# Nanobody substitutions against a bacterial metal-binding protein

A lysine on one helix of the target, a bacterial metal-binding protein, stood out in the modelled site: the starting nanobody surrounded it with acidic, polar and aliphatic side chains. All structures and substitution effects here were computed, not measured.

Target sequence: MSSIHGHEVLQMMLASGESWTVASLEAAIRRRFGEEARFHTCSAENLSAAQLVAFLEKKGKFIAREEGLTTAENKICRH

Starting nanobody: DVQLVESGGGLVQPGGSLRLSCAYSGSIYKITVMDWYRQAPGKERELVAGIIIGDGDYADSTNYADSVKGRFTISRDSAKNTVYLQMNSLKPEDTAVYYCNAAQLLRYRLNDYWGQGTQVTVSS

In silico complex, binder last:
């Protein structure tokens, strides 16, 4: 089972145009990528959806707005 | 509010070992990331090691700065609300104040909490 890079989640957020709470984002990730999916970033591996969201928030990849969390293209793949 | 207390710092010779502890208490609901940072004089604070706390059947996920991989190990004892940093094969460049950081993930935002820091000095 291949691991899904966290930038795919950021791309999903950007493409949808939606805003999320932490809980609704985790649910959307599970629906899009599967309940059993595993995720990674450049520095972290073998993450659940919940762990990925926590890590991405810690890394400043989300923008908090009145309607909820979003992201921007400049937050994706900053390597 | 979350309180973080670091301990275990000190003076050690090159090649030596130390184990740092960070006890967390207070309103610890939804703490999801625990990190160790360090800051040497005149340098920027840098991430040393982190632990992303597992949920349900998921194990904790750990990550490390390249400069400490293979020498340092982060671990957690959930029963004691304590995170550890085992530091082996210490080098003079590891000399710094080490800070514990806890991230509490709320509805839309993350609260960060920091300890006061503990000094680690690696010198002959």

Numbering runs sequentially along each chain, with no antibody scheme. The lysine, target K58, formed salt bridges with binder D35 and D112 and a hydrogen bond with binder N101. Nearby, binder V33 rested on target A54, and binder I52 on target L47, Q51 and F55. CDR3 reached across to target T21, V22, E57 and G68.

Each mutant was built on the best design so far, the incumbent, and compared with it. All substitutions were in the binder.

## I53M+L110R

As far as binding the target went, I53M+L110R was predicted to be detrimental. In CDR2, I53 had only grazed target Q51, while L110 in CDR3 had lain against target E57 and K58. The mutant could not be placed with confidence, and the two effects could not be separated. The starting design remained the incumbent.

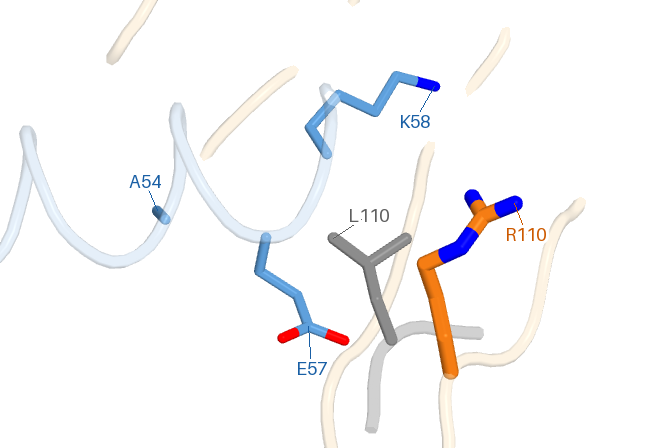
L110R laid onto the earlier design's pose beside target A54, E57 and K58, with the old side chain gray, the new one orange and target residues blue. Only one of the repeated predictions is pictured each time, with dashes for its possible hydrogen bonds; some don't hold up in repeat predictions, and the text doesn't count them.

## L110S

The L110S mutant was predicted to bind worse and was set aside. Serine removed most of the nonpolar surface that leucine had offered target E57 and K58. No reliable pose emerged in this background to show whether its hydroxyl found a partner.

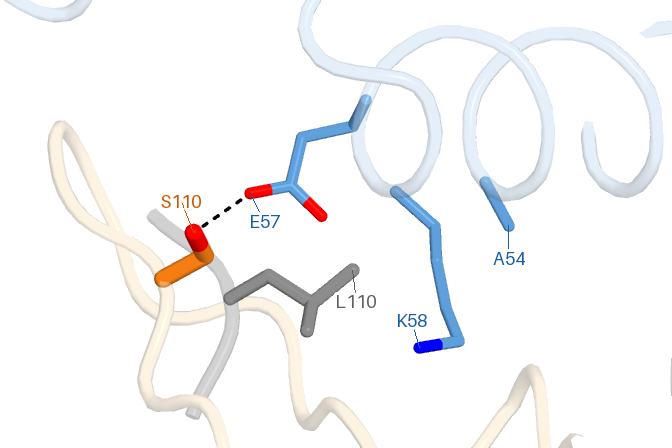
L110S with target A54, E57 and K58.

## V33I+A59T+R107K

As a result of V33I+A59T+R107K, predicted affinity rose sharply, and this mutant became the incumbent. In CDR1, V33 had packed only on target A54, whereas I33, one carbon larger, also reached target F55 and K58.

T59 in CDR2 kept the backbone hydrogen bond to target Q51. K107 in CDR3 kept both the packing on target T21 and the main-chain pairing with target V22. Binder I52 lost its contact with target L47. Fuller nonpolar packing at position 33 was a plausible source of the gain, but no substitution was isolated.

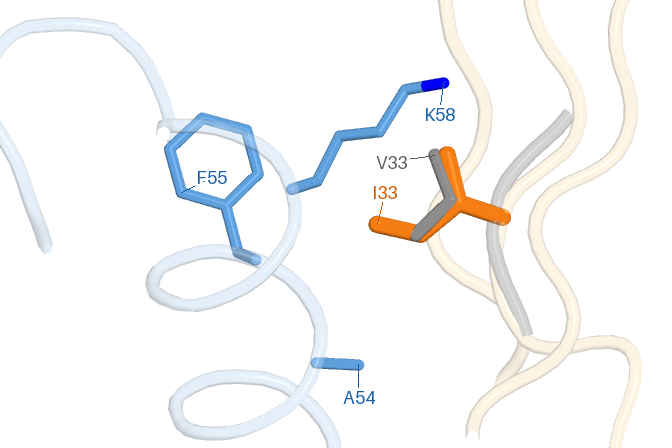
V33I with target A54, F55 and K58.

## D55W

D55W was predicted to be strongly detrimental to binding and was dropped. D55 in CDR2 had hydrogen-bonded to target S48. Tryptophan is much bulkier and cannot accept a hydrogen bond as a carboxylate does, which may explain why no dependable pose was found.

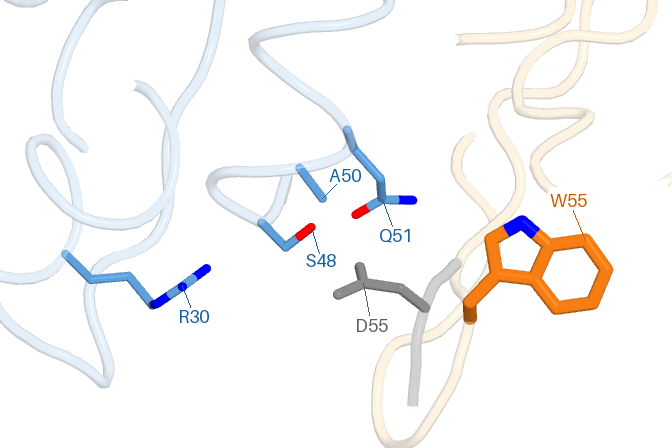
D55W with target R30, S48, A50 and Q51.

## L110R

With L110R alone, the nanobody was predicted to bind far worse, and the incumbent stood. Leucine's packing on target E57 and K58 gave way to an uncertain pose. Although E57 offered a possible salt bridge, a long cation may have been poorly suited to the neighbourhood of target K58 and K59.

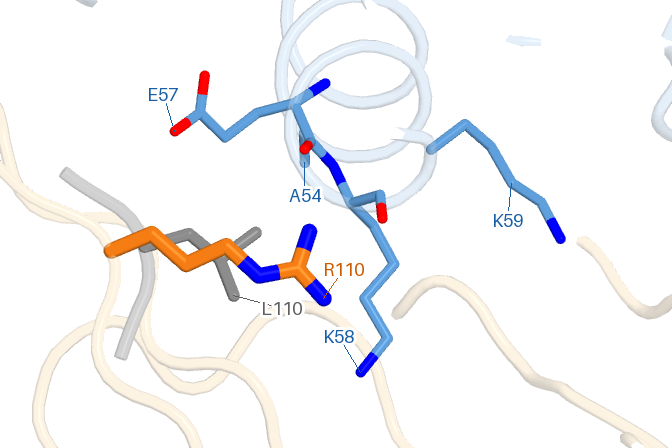
L110R laid onto the earlier design's pose beside target A54, E57, K58 and K59.

## I33V+G54K+Y58M

Predicted affinity fell steeply with I33V+G54K+Y58M, which was discarded. The mutant shortened the side chain lying on target A54, F55 and K58 and added a lysine where binder G54 had skimmed target Q51. It also removed the CDR2 aromatic ring that had packed on target R38 and S48. Any of these could have contributed, and the model settled on no clear pose.

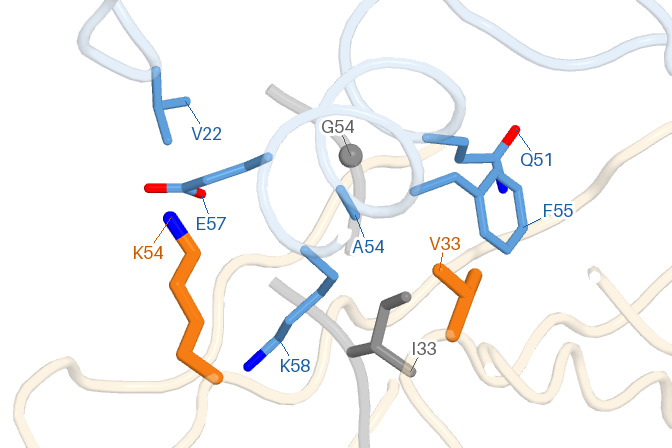
I33V and G54K with target V22, Q51, A54, F55, E57 and K58.

## T32M

For binding, T32M was predicted to be about neutral, so T32 stayed. This CDR1 threonine had made only slight contact with target A54, while methionine packed on both A50 and A54. The extra nonpolar contact was accommodated but brought no evident benefit.

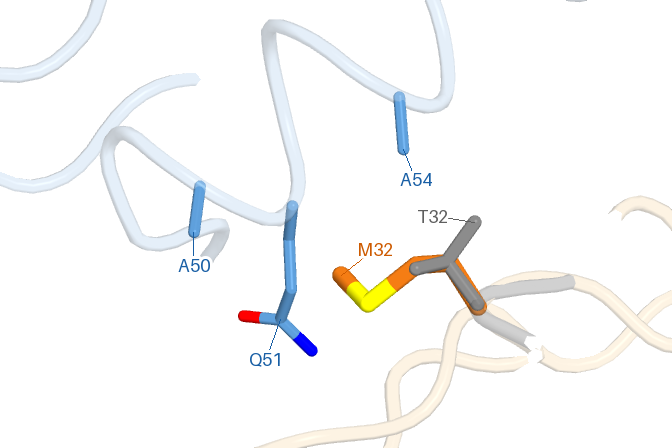
T32M with target A50, Q51 and A54.

## A103Y

The A103Y mutant was expected to bind much worse and was not kept. A103 in CDR3 had sat just within reach of target K58. A tyrosine ring may have crowded the lysine and its polar partners, though the pose was too uncertain to confirm this.

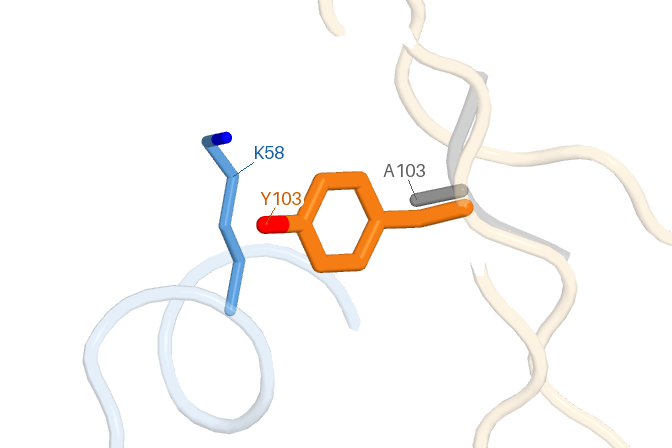
A103Y with target K58.

## T32G+L106V

With T32G+L106V, computed affinity dropped sharply, leaving the incumbent in place. T32 had only brushed target A54, and L106 in CDR3 had only brushed target V22, so the old contacts did not explain the loss. The mutant had no trustworthy pose, and altered loop shape was only a conjecture.

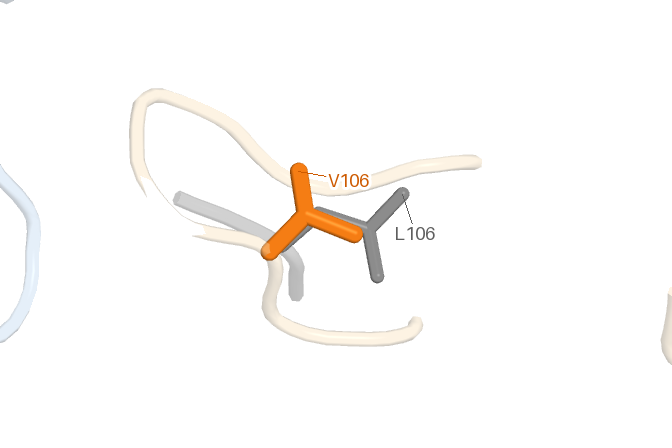
L106V, with no target residue close enough to be drawn.

## L110S in the V33I+A59T+R107K background

As far as binding went, L110S was now predicted to be beneficial, and it was carried forward. Leucine had packed on target E57 and K58. Serine instead hydrogen-bonded to E57, a natural partner for a hydroxyl, and a backbone hydrogen bond to that residue appeared as well.

The same substitution had hurt the starting design. The intervening substitutions may have steadied the interface enough for these bonds, which depend on precise geometry, to form.

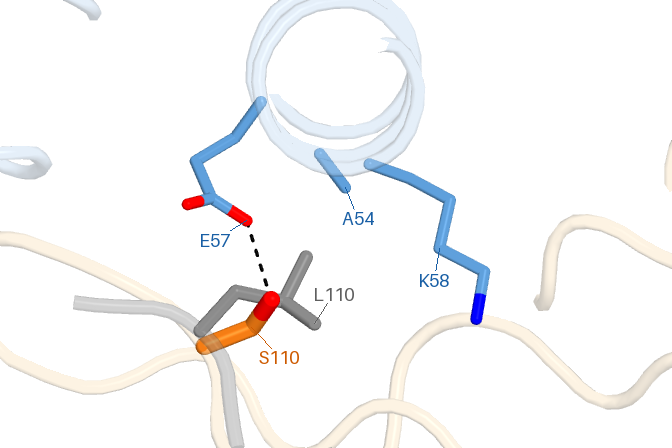
L110S with target A54, E57 and K58.

## L106R+S110R

The L106R+S110R mutant was predicted to bind far worse and was rejected. It replaced both the leucine that grazed target V22 and the serine bonded to target E57, and it yielded no credible pose. The result matched the earlier losses with arginine at position 110, leaving the share of L106R unknown.

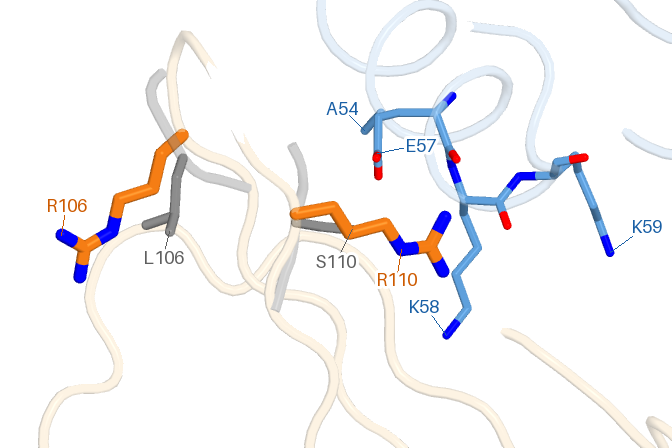
S110R and L106R laid onto the earlier design's pose beside target A54, E57, K58 and K59.

## I33E

As a result of I33E, predicted affinity decreased greatly, and I33 was retained. Isoleucine had covered target A54, F55 and K58. Glutamate might in principle have paired with the lysine, but no convincing pose formed. A charge was probably costly against this largely nonpolar patch, especially with binder D35 and D112 already serving K58.

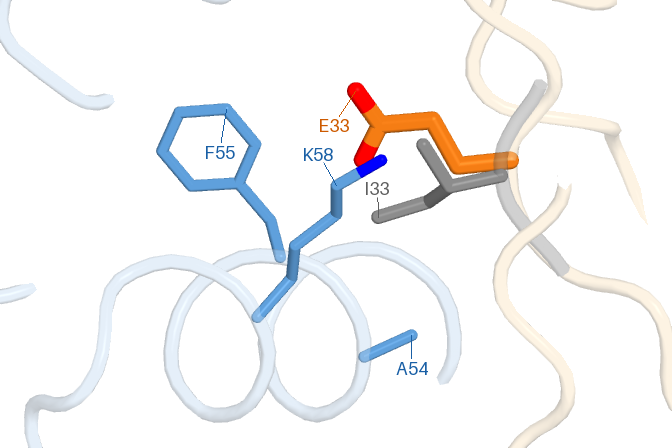
I33E with target A54, F55 and K58.

## I33Q

I33Q was also predicted to be highly detrimental to binding and was dropped. Glutamine still packed on target K58 but no longer on A54 or F55, and binder A103 lost its light contact with K58. Since a neutral amide also fared badly, the loss of hydrophobic packing seemed to matter apart from charge.

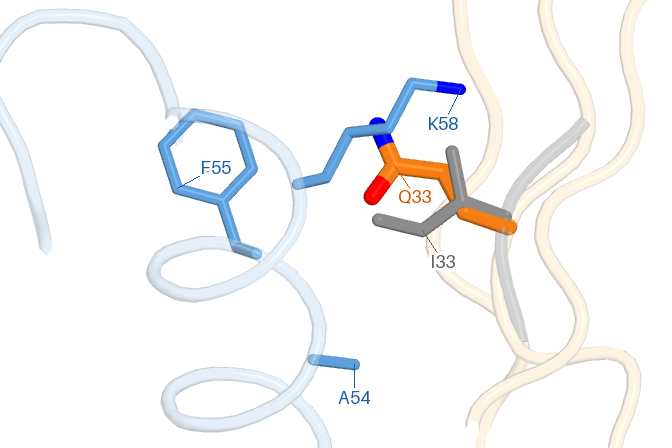
I33Q with target A54, F55 and K58.

## N101I

For the N101I mutant, modelled binding was far weaker, so N101 stayed. This CDR3 asparagine had hydrogen-bonded to target K58. Isoleucine offered the lysine's ammonium group no acceptor, a likely reason that the mutant could not be placed reliably.

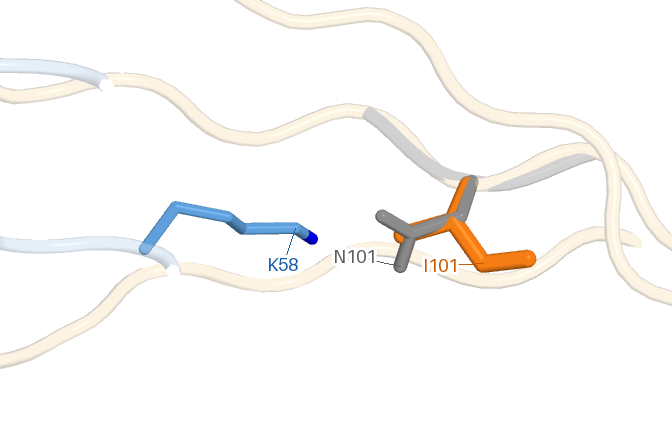
N101I laid onto the earlier design's pose beside target K58.

## L105N

Expected affinity declined steeply with L105N, which was discarded. L105 in CDR3 had nestled against target V22, A54 and E57. The shorter, polar asparagine was presumably a poor match for the valine and alanine, and its pose was unresolved.

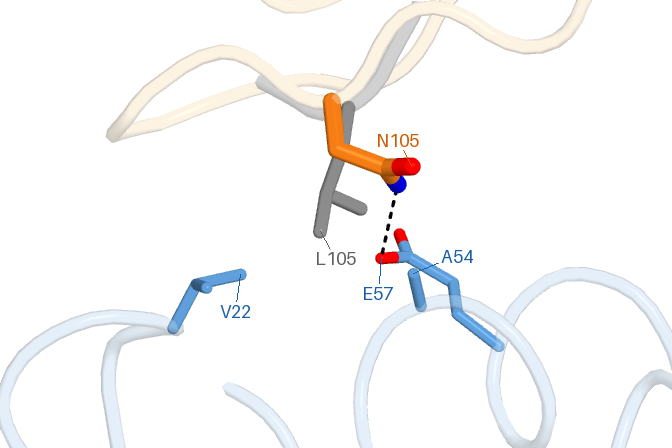
L105N with target V22, A54 and E57.

## L105M+L106G

In terms of binding, L105M+L106G was predicted to be beneficial, and the pair entered the incumbent. M105 packed on target V22, A54 and E57 just as leucine had, preserving the hydrophobic character that asparagine lacked. G106, like L106, hardly met target V22, and binder A103 slipped away from target K58.

These contacts did not account for the gain. Methionine's flexibility or glycine's backbone freedom may have eased the fit, but neither was tested alone.

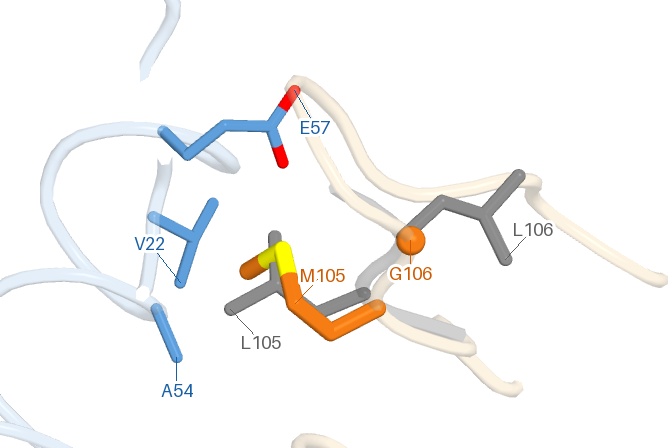
L105M and L106G with target V22, A54 and E57.

## D35F

The D35F mutant was predicted to bind much worse and was set aside. D35 in CDR1 had formed a salt bridge with target K58. Phenylalanine removed that charge pairing and added bulk, either of which could explain the absence of a well-defined pose.

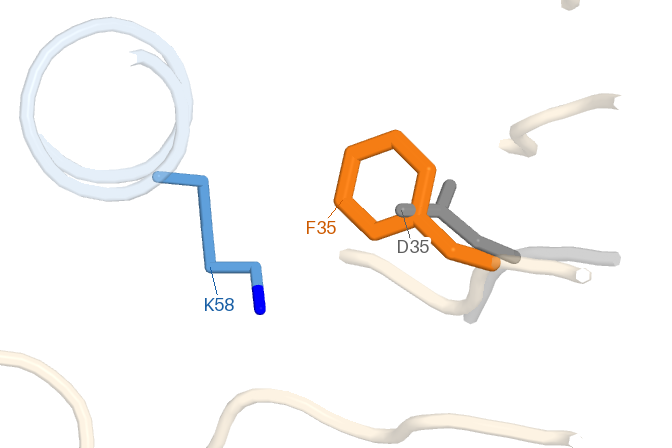
D35F with target K58.

## I33Y

As a result of I33Y, predicted affinity fell sharply, and the incumbent held. Tyrosine packed on target K58 but gave up isoleucine's contacts with A54 and F55. The lysine also lost its hydrogen bond to binder N101 and its salt bridge to binder D112. The ring appeared too large for the space, disturbing the neighbouring polar network.

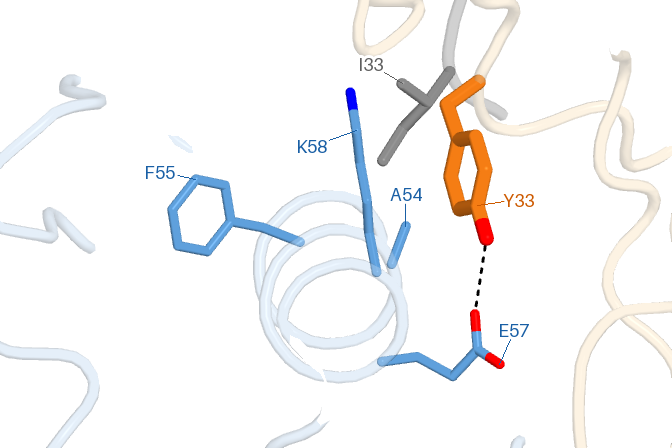
I33Y with target A54, F55, E57 and K58.

## T32N

For binding the target, T32N was predicted to be detrimental, and it was not adopted. In this incumbent T32 packed on target A54, which asparagine scarcely reached, and the salt bridge from binder D112 to target K58 was lost too. Given that methionine had been tolerated, some nonpolar surface at position 32 seemed useful.

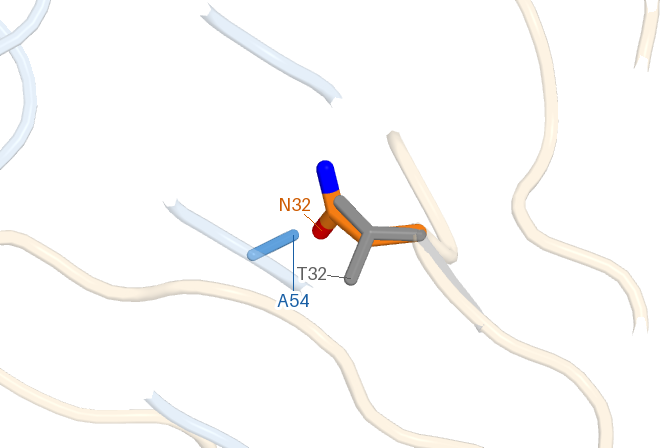
T32N with target A54.

## The final design

The best design carried V33I+A59T+L105M+L106G+R107K+L110S. It had a confidently modelled interface and was predicted to bind far better than the start.

Final nanobody: DVQLVESGGGLVQPGGSLRLSCAYSGSIYKITIMDWYRQAPGKERELVAGIIIGDGDYTDSTNYADSVKGRFTISRDSAKNTVYLQMNSLKPEDTAVYYCNAAQMGKYRSNDYWGQGTQVTVSS

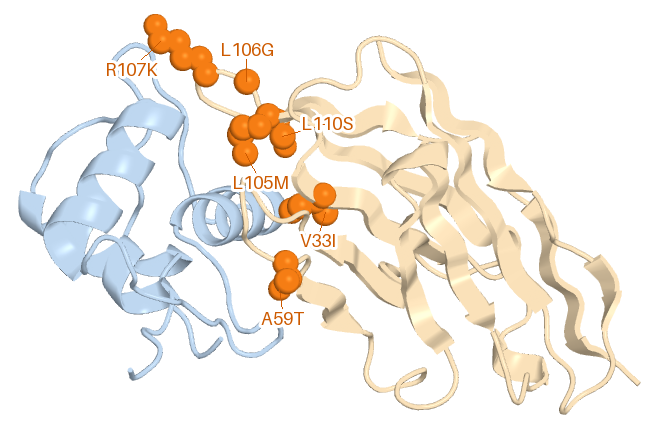
The whole final complex, with the target pale blue, the binder pale orange and the side chains that differ from the start as orange spheres.

## What the target wanted from a binder

The predictions favored a polar cradle for target K58, made of acidic residues at binder positions 35 and 112 and a hydrogen-bond acceptor at 101. Beside it they favored mid-sized hydrophobic side chains: isoleucine at 33 against target A54 and F55, and methionine or leucine at 105 against target V22 and A54. Threonine or methionine suited position 32. Serine at 110 was favored as a partner for target E57, but only in the improved background.

In CDR2, the predictions supported keeping D55 bonded to target S48. Other contacts persisted without being tested singly: binder I52 and T59 with target Q51, binder Y58 with target R38 and S48, binder S61 with target E45, and binder K107 and Y108 around target T21.

The predictions disfavored aromatic bulk at binder positions 33, 35, 55 and 103, polar replacements at 33 and 105, asparagine at 32, isoleucine at 101 and arginine at 110.